# Fitting an antibody to a helical face of a Spo0A homolog

A glutamate projects from a helix of the target, and an antibody loop reaches it with backbone hydrogen bonds. The target is a Stage 0 sporulation protein A homolog from Bacillota, possibly just one domain of it, and the binder is an antibody Fv. All structures here are models, and every effect on binding is predicted from them rather than measured.

Target sequence: MSLVDEQQILQGKHVLLAEDNDLNAEIAIMILEAMGLIVERVEDGIQCVAKMEQMPAKSYDLILMDVQMPHMDGYKATKTIRELSDEGKAHIPIVALTANAFEEDRKMAISKGMNDHIAKPIDVKKVEEVIISVLK

Starting binder: VH: EVQLVESGGGLVQPDGSLRLSCAVSGYSISDGRRLNWIRQAPGKGLEWVASVGRLGVAFYNPSVKGRITISRDDSKNTFYLQMNSLRAEDTAVYYCARLLAGGKSLRLDVWGQGTLVTVSS VL: DIQLTQSPSSLSASVGDRVTITCRASQSAFYYGMDLFNWYQQKPGKAPKLLIYAASRLQSGVPSRFSGSGSGTDFTLTISSLQPEDFATYYCQQALIFLFTFGQGTKVEIK

Backbone model:
């Protein structure tokens, strides 16, 4: 797939970003928007679940979910989303944001119902690979 | 039409303080565009000073860190640059500029006309 | 510190000439999978104007005689046939997430 084709796949896709730390969120937003993505940020798992419950199916193309957040962590939020009765919402791609790029972190995310993971700080090349993979 | 208009420049004594404003029209700053301040000393090149994004997170050039604070007021659709402990080397035209993100780039697509700050001894 | 060094610092050219300006970054401008590198034009008494972004992409409304090339640490701005309105100072810029750096400028003057 060419660079033009990869950018066209990502252009205009809607990302729901669940990230409690404002510095991490600002950095992620800048990187994701530079890639051509449209980003909405929520501060924790409760807000993330509420958005998925409130908004129509297909309002978001994927969720980037920090696994450690106050009030409701990313694993609990993922479980709640997977249990939604609307199948279009319940099967949304969810990609974990983790502190490290260890394979153990990826395996944990998948075991909890997520589709893949990305280590922080976010790298465009890795984000492209993961997002394109999960949107297929 | 998007416009950025700087104000608040003027003559200030060394070790003084000054607050610059960047008034935005043509869009709501709550829409999340990151705002930058860039300065240009007389006869010199461009120097980036600071930026602030939609979550209030600011980044600063190390040369001004600790003396300059960038901020935003969404209710007034305005960004600010608070400058303290001013020195002669802070004499410059100060521009505000909007960051546009997209197309695998971060670029300053809209600039104000600038406001002059003169620090005289 | 990240430094951008432009060459030449100034040049004199005639209308119709091909003009080449180079910019060398002390650190790669390729971050997060992107060439975060831009070119700006500034005329006396005016604010800078974006010409080229992502190293080689032409900003809307900029004449096609302007082009950019390069990646990593070495970048070039080319004006294929200099016009009277092109006499200005040109700046390269590296746009990291938390630090923006400009080159020192290249003044293009009429011969």
């Amino acid at each position: 797939m060419s660079l033009v084709d990869e950018q066209q796949i990502l252009q205009g896709k809607h990302v729901l970003l669940a990230e409690d730390n404002d510095l991490n969120a600002e950095i992620a937003i800048m990187i994701l928007e530079a890639m051509g993505l449209i980003v909405e940020r929520v501060e924790d798992g409760i807000q993330c679940v509420a958005k998925m419950e409130q908004m129509p199916a297909k309002s978001y193309d994927l969720i980037l979910m920090d696994v450690q957040m106050p009030h409701m962590d990313g694993y609990k939020a993922t479980k709640t989303i997977r249990e939604l009765s609307d199948e279009g919402k319940a099967h949304i791609p969810i990609v974990a944001l983790t502190a490290n790029a260890f394979e153990e972190d990826r395996k944990m995310a998948i075991s909890k119902g997520m589709n893949d993971h990305i280590a922080k700080p976010i790298d465009v090349k890795k984000v492209e690979e993961v997002i394109i993979s999960v949107l297929k | 039409e998007v416009q950025l208009v700087e104000s608040g420049g003027g003559l200030v004594q060394p070790d003084g303080s000054l607050r610059l404003s960047c008034a935005v029209s043509g869009y709501s700053i709550s829409d999340g565009r990151r705002l930058n301040w860039i300065r240009q000393a007389p006869g010199k090149g461009l120097e980036w000073v600071a930026s602030v994004g939609r979550l209030g997170v600011a980044f600063y050039n190390p040369s001004v860190k600790g003396r300059i604070t960038i901020s935003r007021d969404d209710s007034k659709n305005t960004f600010y640059l608070q400058m303290n402990s001013l020195r002669a080397e802070d004499t410059a035209v100060y521009y505000c500029a909007r960051l546009l993100a997209g197309g695998k780039s971060l670029r300053l697509d809209v600039w104000g006309q600038g406001t002059l700050v003169t620090v005289s001894s | 510190d990240i430094q951008l060094t432009q060459s030449p610092s100034s040049l004199s050219a005639s209308v119709g000439d091909r003009v080449t300006i180079t910019c060398r970054a002390s650190q790669s401008a390729f971050y997060y999978g992107m060439d975060l590198f831009n070119w700006y034009q500034q005329k006396p008494g005016k604010a800078p104007k974006l010409l080229i972004y992502a190293a080689s992409r032409l900003q809307s409304g900029v004449p096609s005689r302007f082009s950019g090339s390069g990646s990593g640490t070495d970048f070039t701005l080319t004006i294929s046939s200099l016009q009277p309105e092109d006499f200005a100072t040109y700046y390269c810029q590296q746009a990291l997430i938390f630090l923006f750096t400009f080159g020192q400028g290249t003044k293009v003057e009429i011969k």

Numbering is sequential along each chain. Binder residues are marked heavy or light, and unmarked residues belong to the target.

The glutamate is Glu26, which meets the backbone of heavy Leu55 and heavy Val57 in CDR-H2 and forms a salt bridge with heavy Arg34. Further along its helix, CDR-H3 lies against Glu33 and Ala34, while the light chain covers Met30, Ile31 and nearby Val124. Each step is compared with the reference, the best design so far, beginning with the starting binder.

## CDR-H3 beside Glu33 and Ala34

Step 1. Does heavy Arg33Asn + heavy Ala101Ile leave predicted binding unchanged?

Result: Yes, essentially unchanged, so the reference stays. Heavy Ala101 packs against Glu33, and the larger isoleucine also reaches Met30 and Ala34. Heavy Arg33 has no steady contact, and asparagine only grazes Glu33. There seems to be room for more side chain at heavy 101, but the added packing brings no net gain.

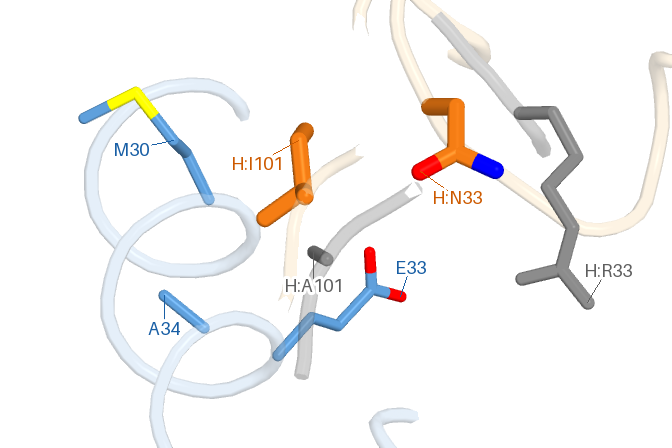
Heavy Ala101Ile and heavy Arg33Asn near Met30, Glu33 and Ala34, with old side chains gray, new ones orange and target residues blue. Each close-up shows one of several predicted models, with close polar atoms joined by dashes; the text goes by what most predictions agree on, which may be fewer bonds.

Step 2. Is heavy Ala101Lys + light Ile97Tyr predicted to bind worse than the reference?

Result: Yes, it is worse, and it is dropped. The lysine forms a salt bridge with Glu33 and lies against Met30. In CDR-L3, light Ile97 packs on Met30 and Ile31, whereas the tyrosine finds no steady partner. Either mutation could be responsible, but a new salt bridge evidently does not guarantee improvement.

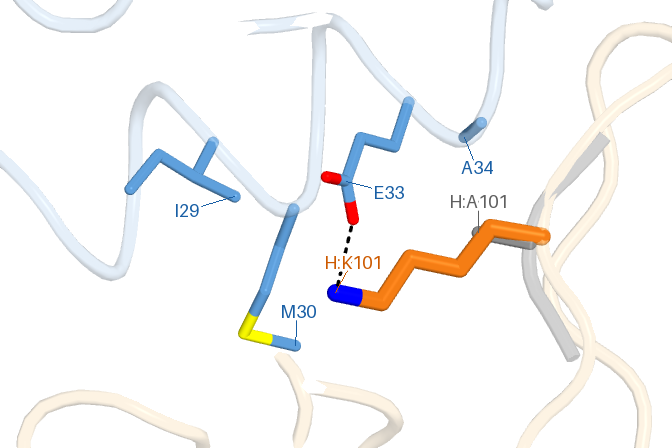
Heavy Ala101Lys with Ile29, Met30, Glu33 and Ala34.

Step 3. With heavy Gly102Trp + heavy Leu106Gln, would the modelled complex be more or less stable?

Result: Less stable, and the pair is set aside. Like the glycine, the tryptophan only skims the surface around Glu33, Ala34 and Gly36. The glutamine gives up leucine's packing on Ala34, and neighbouring contacts rearrange. Losing a flexible glycine or a nonpolar side chain may unsettle CDR-H3.

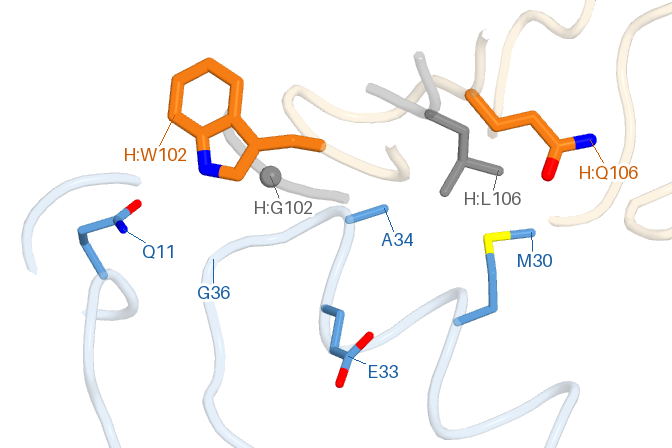
Heavy Gly102Trp and heavy Leu106Gln with Gln11, Met30, Glu33, Ala34 and Gly36.

## The light-chain loops near Met30 and Val124

Step 4. Can you tell whether light Gly33Tyr + light Met34Ile improves predicted affinity?

Result: No, it holds steady, as does the reference. Light Met34 in CDR-L1 packs on Ala34 and Val124, and light Gly33 brushes Asp123 and Val124. Neither replacement keeps a steady contact, which suggests that the methionine's packing is dispensable.

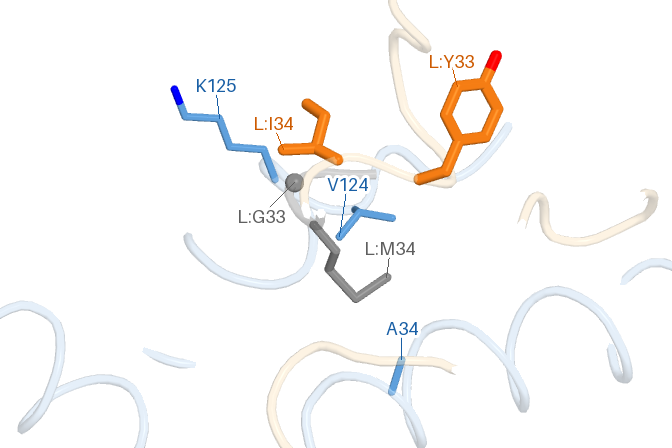
Light Met34Ile and light Gly33Tyr with Ala34, Val124 and Lys125.

Step 5. After heavy Gly53Asp + light Ile97Leu, does the modelled binder hold the target more or less avidly?

Result: Apparently neither, so nothing is carried forward. The pose shifts, and the leucine packs on Glu26, Ile27 and Met30 instead of Met30 and Ile31. The aspartate loses glycine's light touch on Glu26, perhaps because like charges repel. Heavy Arg34 moves its salt bridge from Glu26 to Glu33, which may compensate.

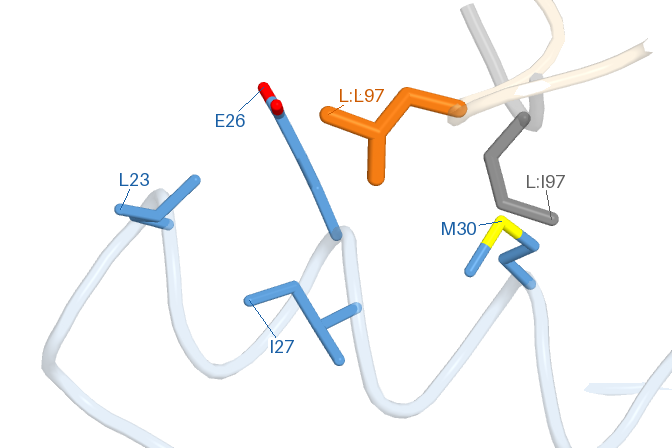
Light Ile97Leu with Leu23, Glu26, Ile27 and Met30, the old binder laid onto the new pose.

Step 6. Which word fits the predicted binding of light Gly33Leu + light Arg57Ser: stronger or weaker?

Result: Neither; it is about equal, and the reference stands. The leucine gains packing on Lys125, while light Tyr32 loses Ile31. The serine in CDR-L2 gives up only arginine's glancing contact with Gln7. These look like small trades at the rim.

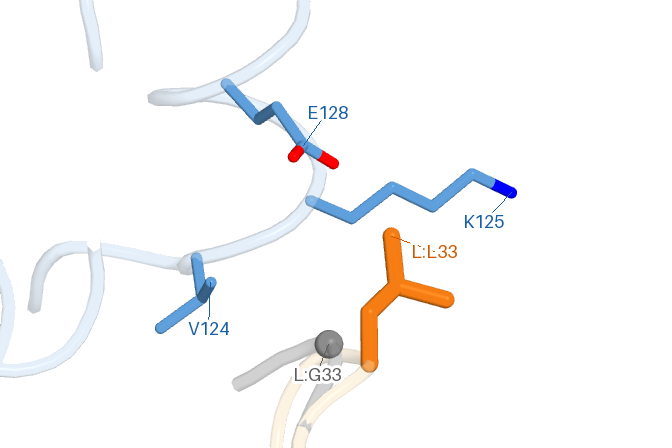
Light Gly33Leu with Val124, Lys125 and Glu128.

Step 7. Does heavy Leu106Ile + light Tyr32Lys leave computed binding where it was?

Result: No, it falls sharply, and the pair is rejected. The variant cannot be placed on the target with confidence, so its contacts are unknown. In the reference, heavy Leu106 touches Ala34, and light Tyr32 packs on Ile31 and Val124 while sharing a backbone hydrogen bond with Val124. A charged lysine plausibly suits that nonpolar patch poorly, though the isoleucine may contribute.

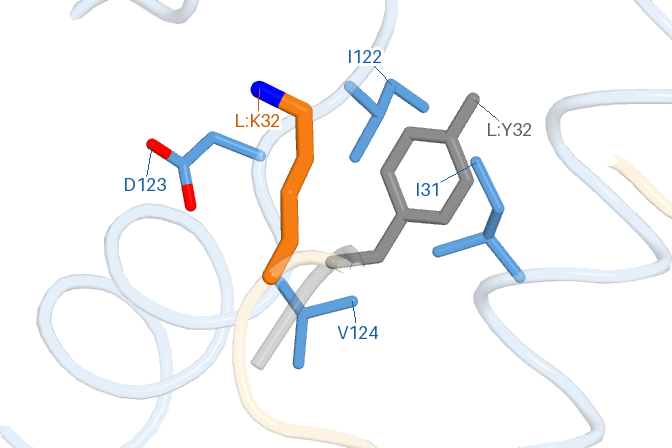
Light Tyr32Lys with Ile31, Ile122, Asp123 and Val124.

Step 8. Is heavy Val57Phe + light Tyr32Arg expected to bind worse than the reference?

Result: Yes, far worse, and it is discarded. The arginine keeps the backbone bond to Val124 but leaves the Ile31 patch for Pro121, Ile122 and Asp123. The phenylalanine still packs on Leu23 and Glu26, yet loses valine's contact with Asp22 and its backbone bond to Glu26. Both ends of the interface are disturbed, so either could explain the drop.

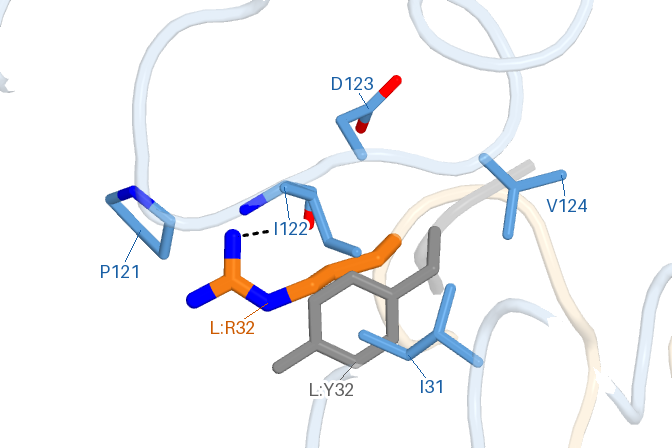
Light Tyr32Arg with Ile31, Pro121, Ile122, Asp123 and Val124.

## The heavy chain around Glu26

Step 9. If heavy Arg34Asn + light Ile97Asn went into the binder, would the predicted complex be more or less stable?

Result: About equally stable, leaving the reference in place. The shorter heavy Asn34 in CDR-H1 loses the salt bridge to Glu26, and both asparagines give up packing on Met30. Heavy Leu106 and light Phe98 pick up Met30, and heavy Phe59 meets Glu26, possibly making up the difference. Neither original side chain appears essential.

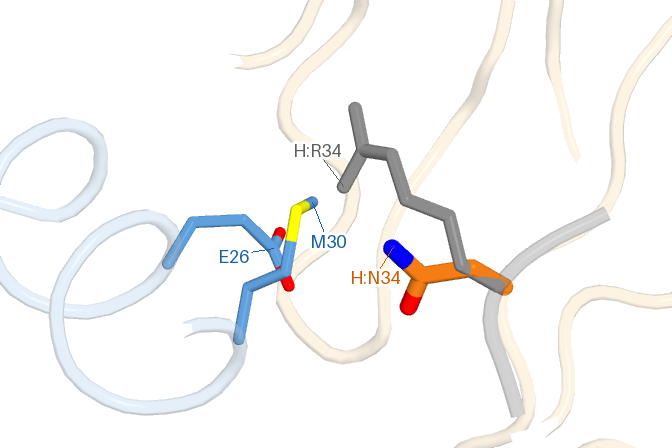
Heavy Arg34Asn with Glu26 and Met30.

Step 10. Would you say heavy Val57Gln + heavy Gly102Tyr improves predicted affinity?

Result: No, it drops steeply, and the pair is not kept. No reliable binding pose emerges. A long, polar glutamine may fit badly where the compact valine sits against Asp22, Leu23 and Glu26. However, a large ring at heavy 102 also accompanies the decline in step 3, so the cause remains open.

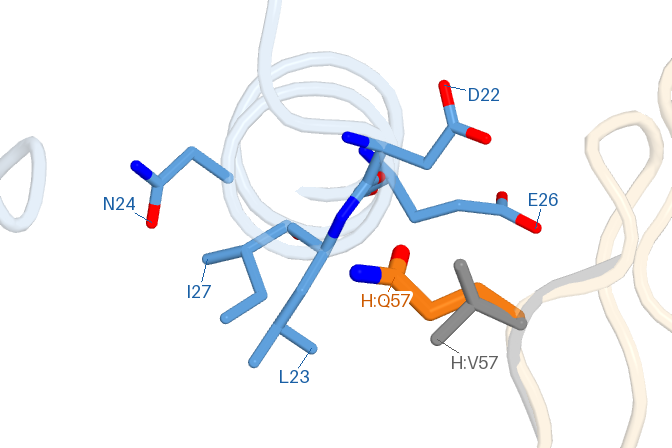
Heavy Val57Gln with Asp22, Leu23, Asn24, Glu26 and Ile27, the variant laid onto the earlier design's pose.

Step 11. After heavy Val57Tyr + light Ile97Asp, is the binder predicted to bind more or less avidly?

Result: Much less avidly, it seems, and the reference is retained. Like phenylalanine, the tyrosine packs on Leu23 and Glu26 but loses Asp22 and the backbone bond to Glu26. The aspartate makes no steady contact and adds charge near a nonpolar patch. Every replacement of heavy Val57 accompanies a large drop, each with a different partner mutation, suggesting that larger side chains disturb the grip on Glu26.

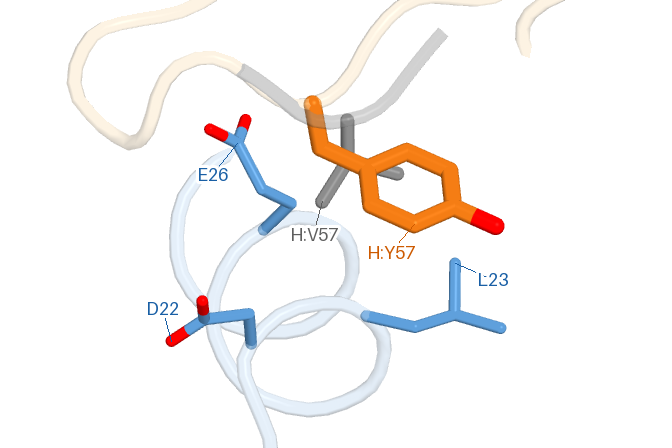
Heavy Val57Tyr with Asp22, Leu23 and Glu26.

Step 12. Pick the word for the modelled binding of heavy Leu55Val + heavy Ser105Asn: stronger or weaker?

Result: Neither; it is about level, and the pair is not adopted. The valine loses leucine's reach to Ile29 and Arg41 and gains Asp22, while keeping Ala25, Glu26 and the backbone bond. Heavy Gly53 adds its own backbone bond to Glu26. Heavy 105 only brushes Ala34 in either form. The backbone's hold may matter more here than side-chain reach.

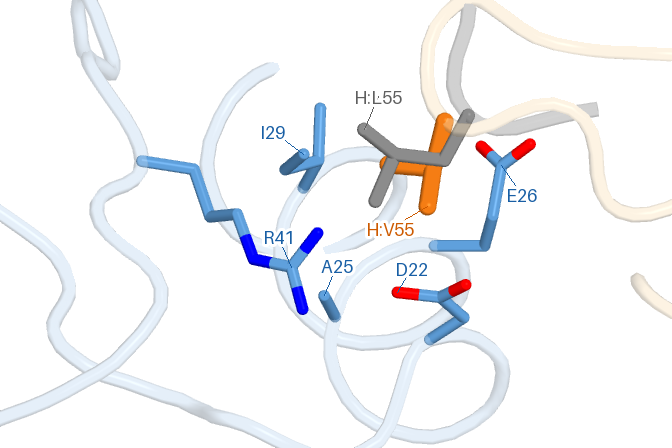
Heavy Leu55Val with Asp22, Ala25, Glu26, Ile29 and Arg41.

Step 13. Does heavy Leu55Ile + light Met34Glu leave predicted binding unchanged?

Result: No, it goes far down, and the pair is dropped. The isoleucine keeps all of leucine's packing and adds Asp22, but the backbone bond to Glu26 disappears. The glutamate loses methionine's contacts with Ala34 and Val124. Since step 4 tolerates losing those contacts, the missing bond or the new charge is the likelier cause.

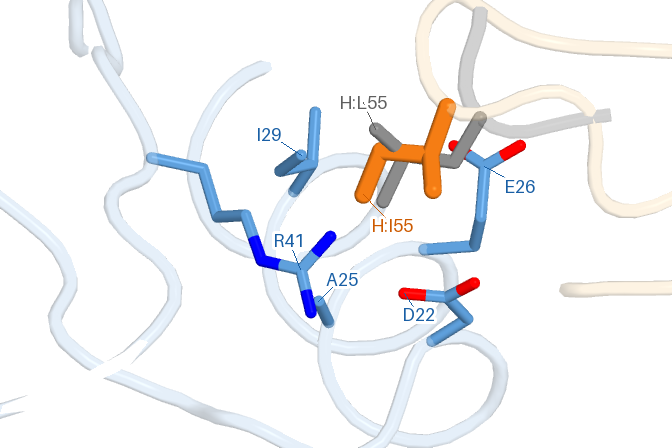
Heavy Leu55Ile with Asp22, Ala25, Glu26, Ile29 and Arg41.

## The surface around Ala34 and the neighbouring loops

Step 14. Is heavy Phe59Tyr + light Met34Phe computed to bind worse than the reference?

Result: Yes, much worse, so it is left behind. Light Phe34 preserves the packing on Ala34 and Val124. Heavy Tyr59, however, only grazes Leu23, where phenylalanine packs, and heavy Val57 loses its backbone bond to Glu26. The added hydroxyl may displace CDR-H2, although crowding by the new light-chain ring cannot be excluded.

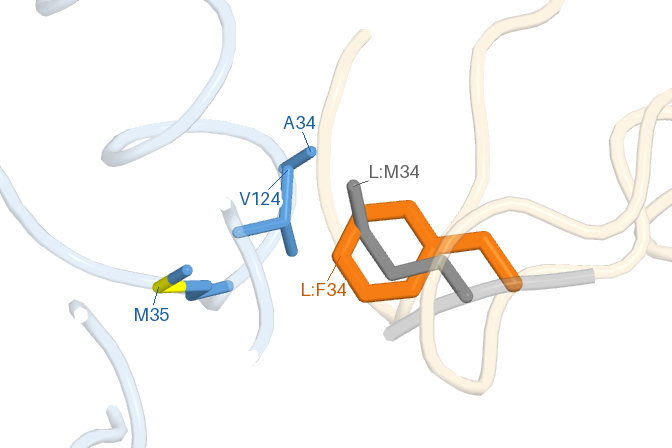
Light Met34Phe with Ala34, Met35 and Val124.

Step 15. With heavy Arg33His + heavy Lys104Tyr, would the modelled complex be more or less stable?

Result: More stable, and this variant becomes the reference. The tyrosine keeps lysine's backbone bond with Ala34, trades the Glu128 salt bridge for a hydrogen bond, and adds packing on Gln7, Met35 and Val124. A ring with a polar tip suits such a mixed surface. Nearby, heavy Ala101 gains Ala34, heavy Leu106 moves to Met30, and light Tyr32 gains Ile27. The histidine only brushes Glu33, making tyrosine the likelier contributor, though neither is tested alone.

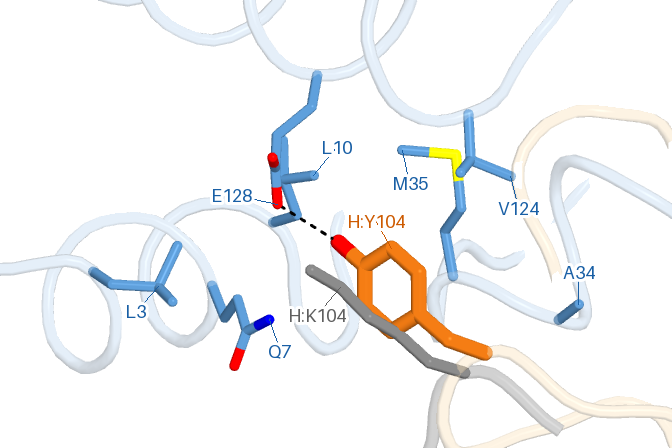
Heavy Lys104Tyr with Leu3, Gln7, Leu10, Ala34, Met35, Val124 and Glu128.

Step 16. Can you tell whether light Leu96Asn + light Phe98Glu improves predicted affinity?

Result: Yes, it improves, and both mutations join the reference. Neither CDR-L3 position has a steady target contact before or after, so direct contacts do not explain the gain. Heavy Arg54 does acquire a backbone bond to Glu26, which could reflect an indirect adjustment of the loops.

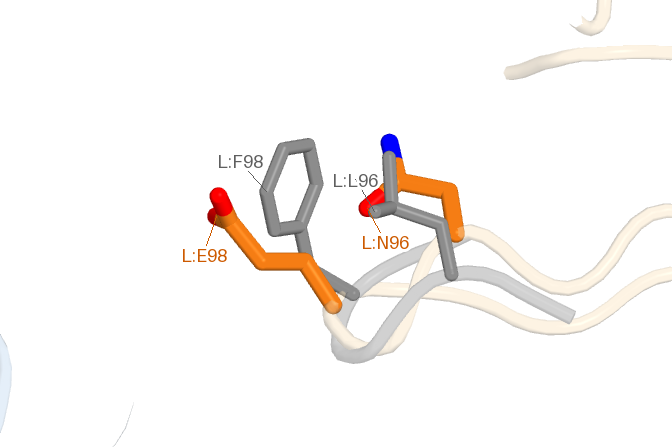
Light Phe98Glu and light Leu96Asn, with no target residue close enough to be drawn.

Step 17. After heavy Ala101Leu + light Tyr31Ala, does the modelled binder bind more or less avidly?

Result: Apparently neither, and the reference stays. The leucine keeps Glu33 and exchanges alanine's contact with Ala34 for Met30. Light 31 has no steady contact in either form. As in step 1, extra nonpolar bulk at heavy 101 seems tolerated without clear benefit.

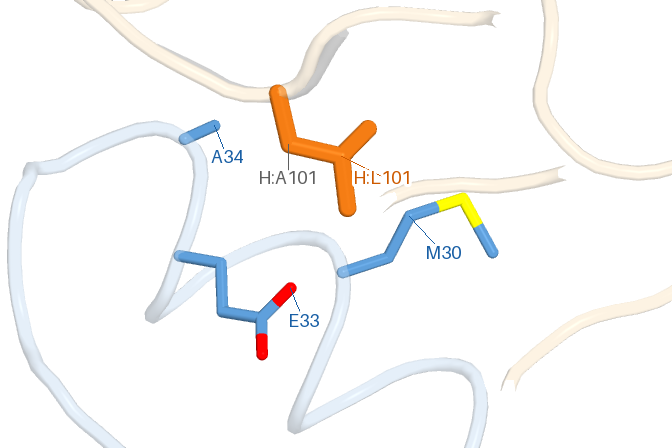
Heavy Ala101Leu with Met30, Glu33 and Ala34.

## What this target wants

The best design carries heavy Arg33His + heavy Lys104Tyr + light Leu96Asn + light Phe98Glu. It is predicted to bind far better than the start, and its interface is modelled with confidence.

Final binder: VH: EVQLVESGGGLVQPDGSLRLSCAVSGYSISDGHRLNWIRQAPGKGLEWVASVGRLGVAFYNPSVKGRITISRDDSKNTFYLQMNSLRAEDTAVYYCARLLAGGYSLRLDVWGQGTLVTVSS VL: DIQLTQSPSSLSASVGDRVTITCRASQSAFYYGMDLFNWYQQKPGKAPKLLIYAASRLQSGVPSRFSGSGSGTDFTLTISSLQPEDFATYYCQQANIELFTFGQGTKVEIK

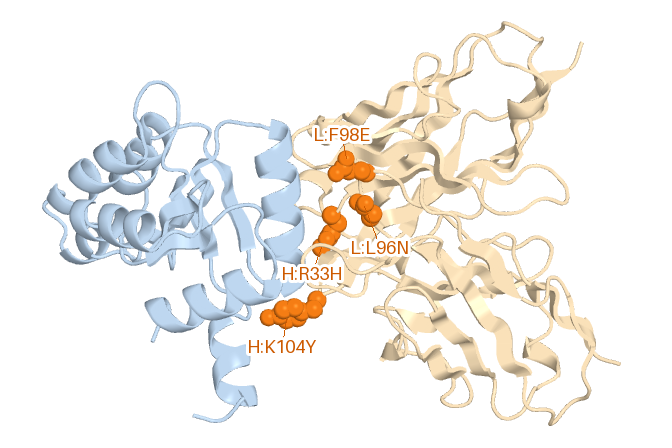
The whole final complex, with the target pale blue, the binder pale orange and side chains that differ from the start as orange spheres.

Because mutations come in pairs, preferences at single positions are inferences. The predictions favor a CDR-H2 backbone that hydrogen-bonds to Glu26 through heavy 54, 55 and 57. That appears to call for compact valine at heavy 57, leucine or valine at heavy 55, and phenylalanine at heavy 59 against Leu23. Heavy Arg54 also pairs with Glu33 but is never varied.

Across the site, the predictions favor tyrosine at heavy 104, packing on Met35 and Val124 and bonding to Glu128, with the CDR-H3 backbone anchored on Ala34. They also favor keeping light Tyr32 over the nonpolar patch of Ile27, Met30 and Ile31. Alanine suffices at heavy 101, and the polar pair at light 96 and 98 helps for reasons that remain unclear.

The predictions argue against larger side chains at heavy 57, positive charge at light 32 and, less firmly, big rings at heavy 102 or acids at light 34 and 97. Above all, they disfavor trading the backbone bonds to Glu26 for extra bulk.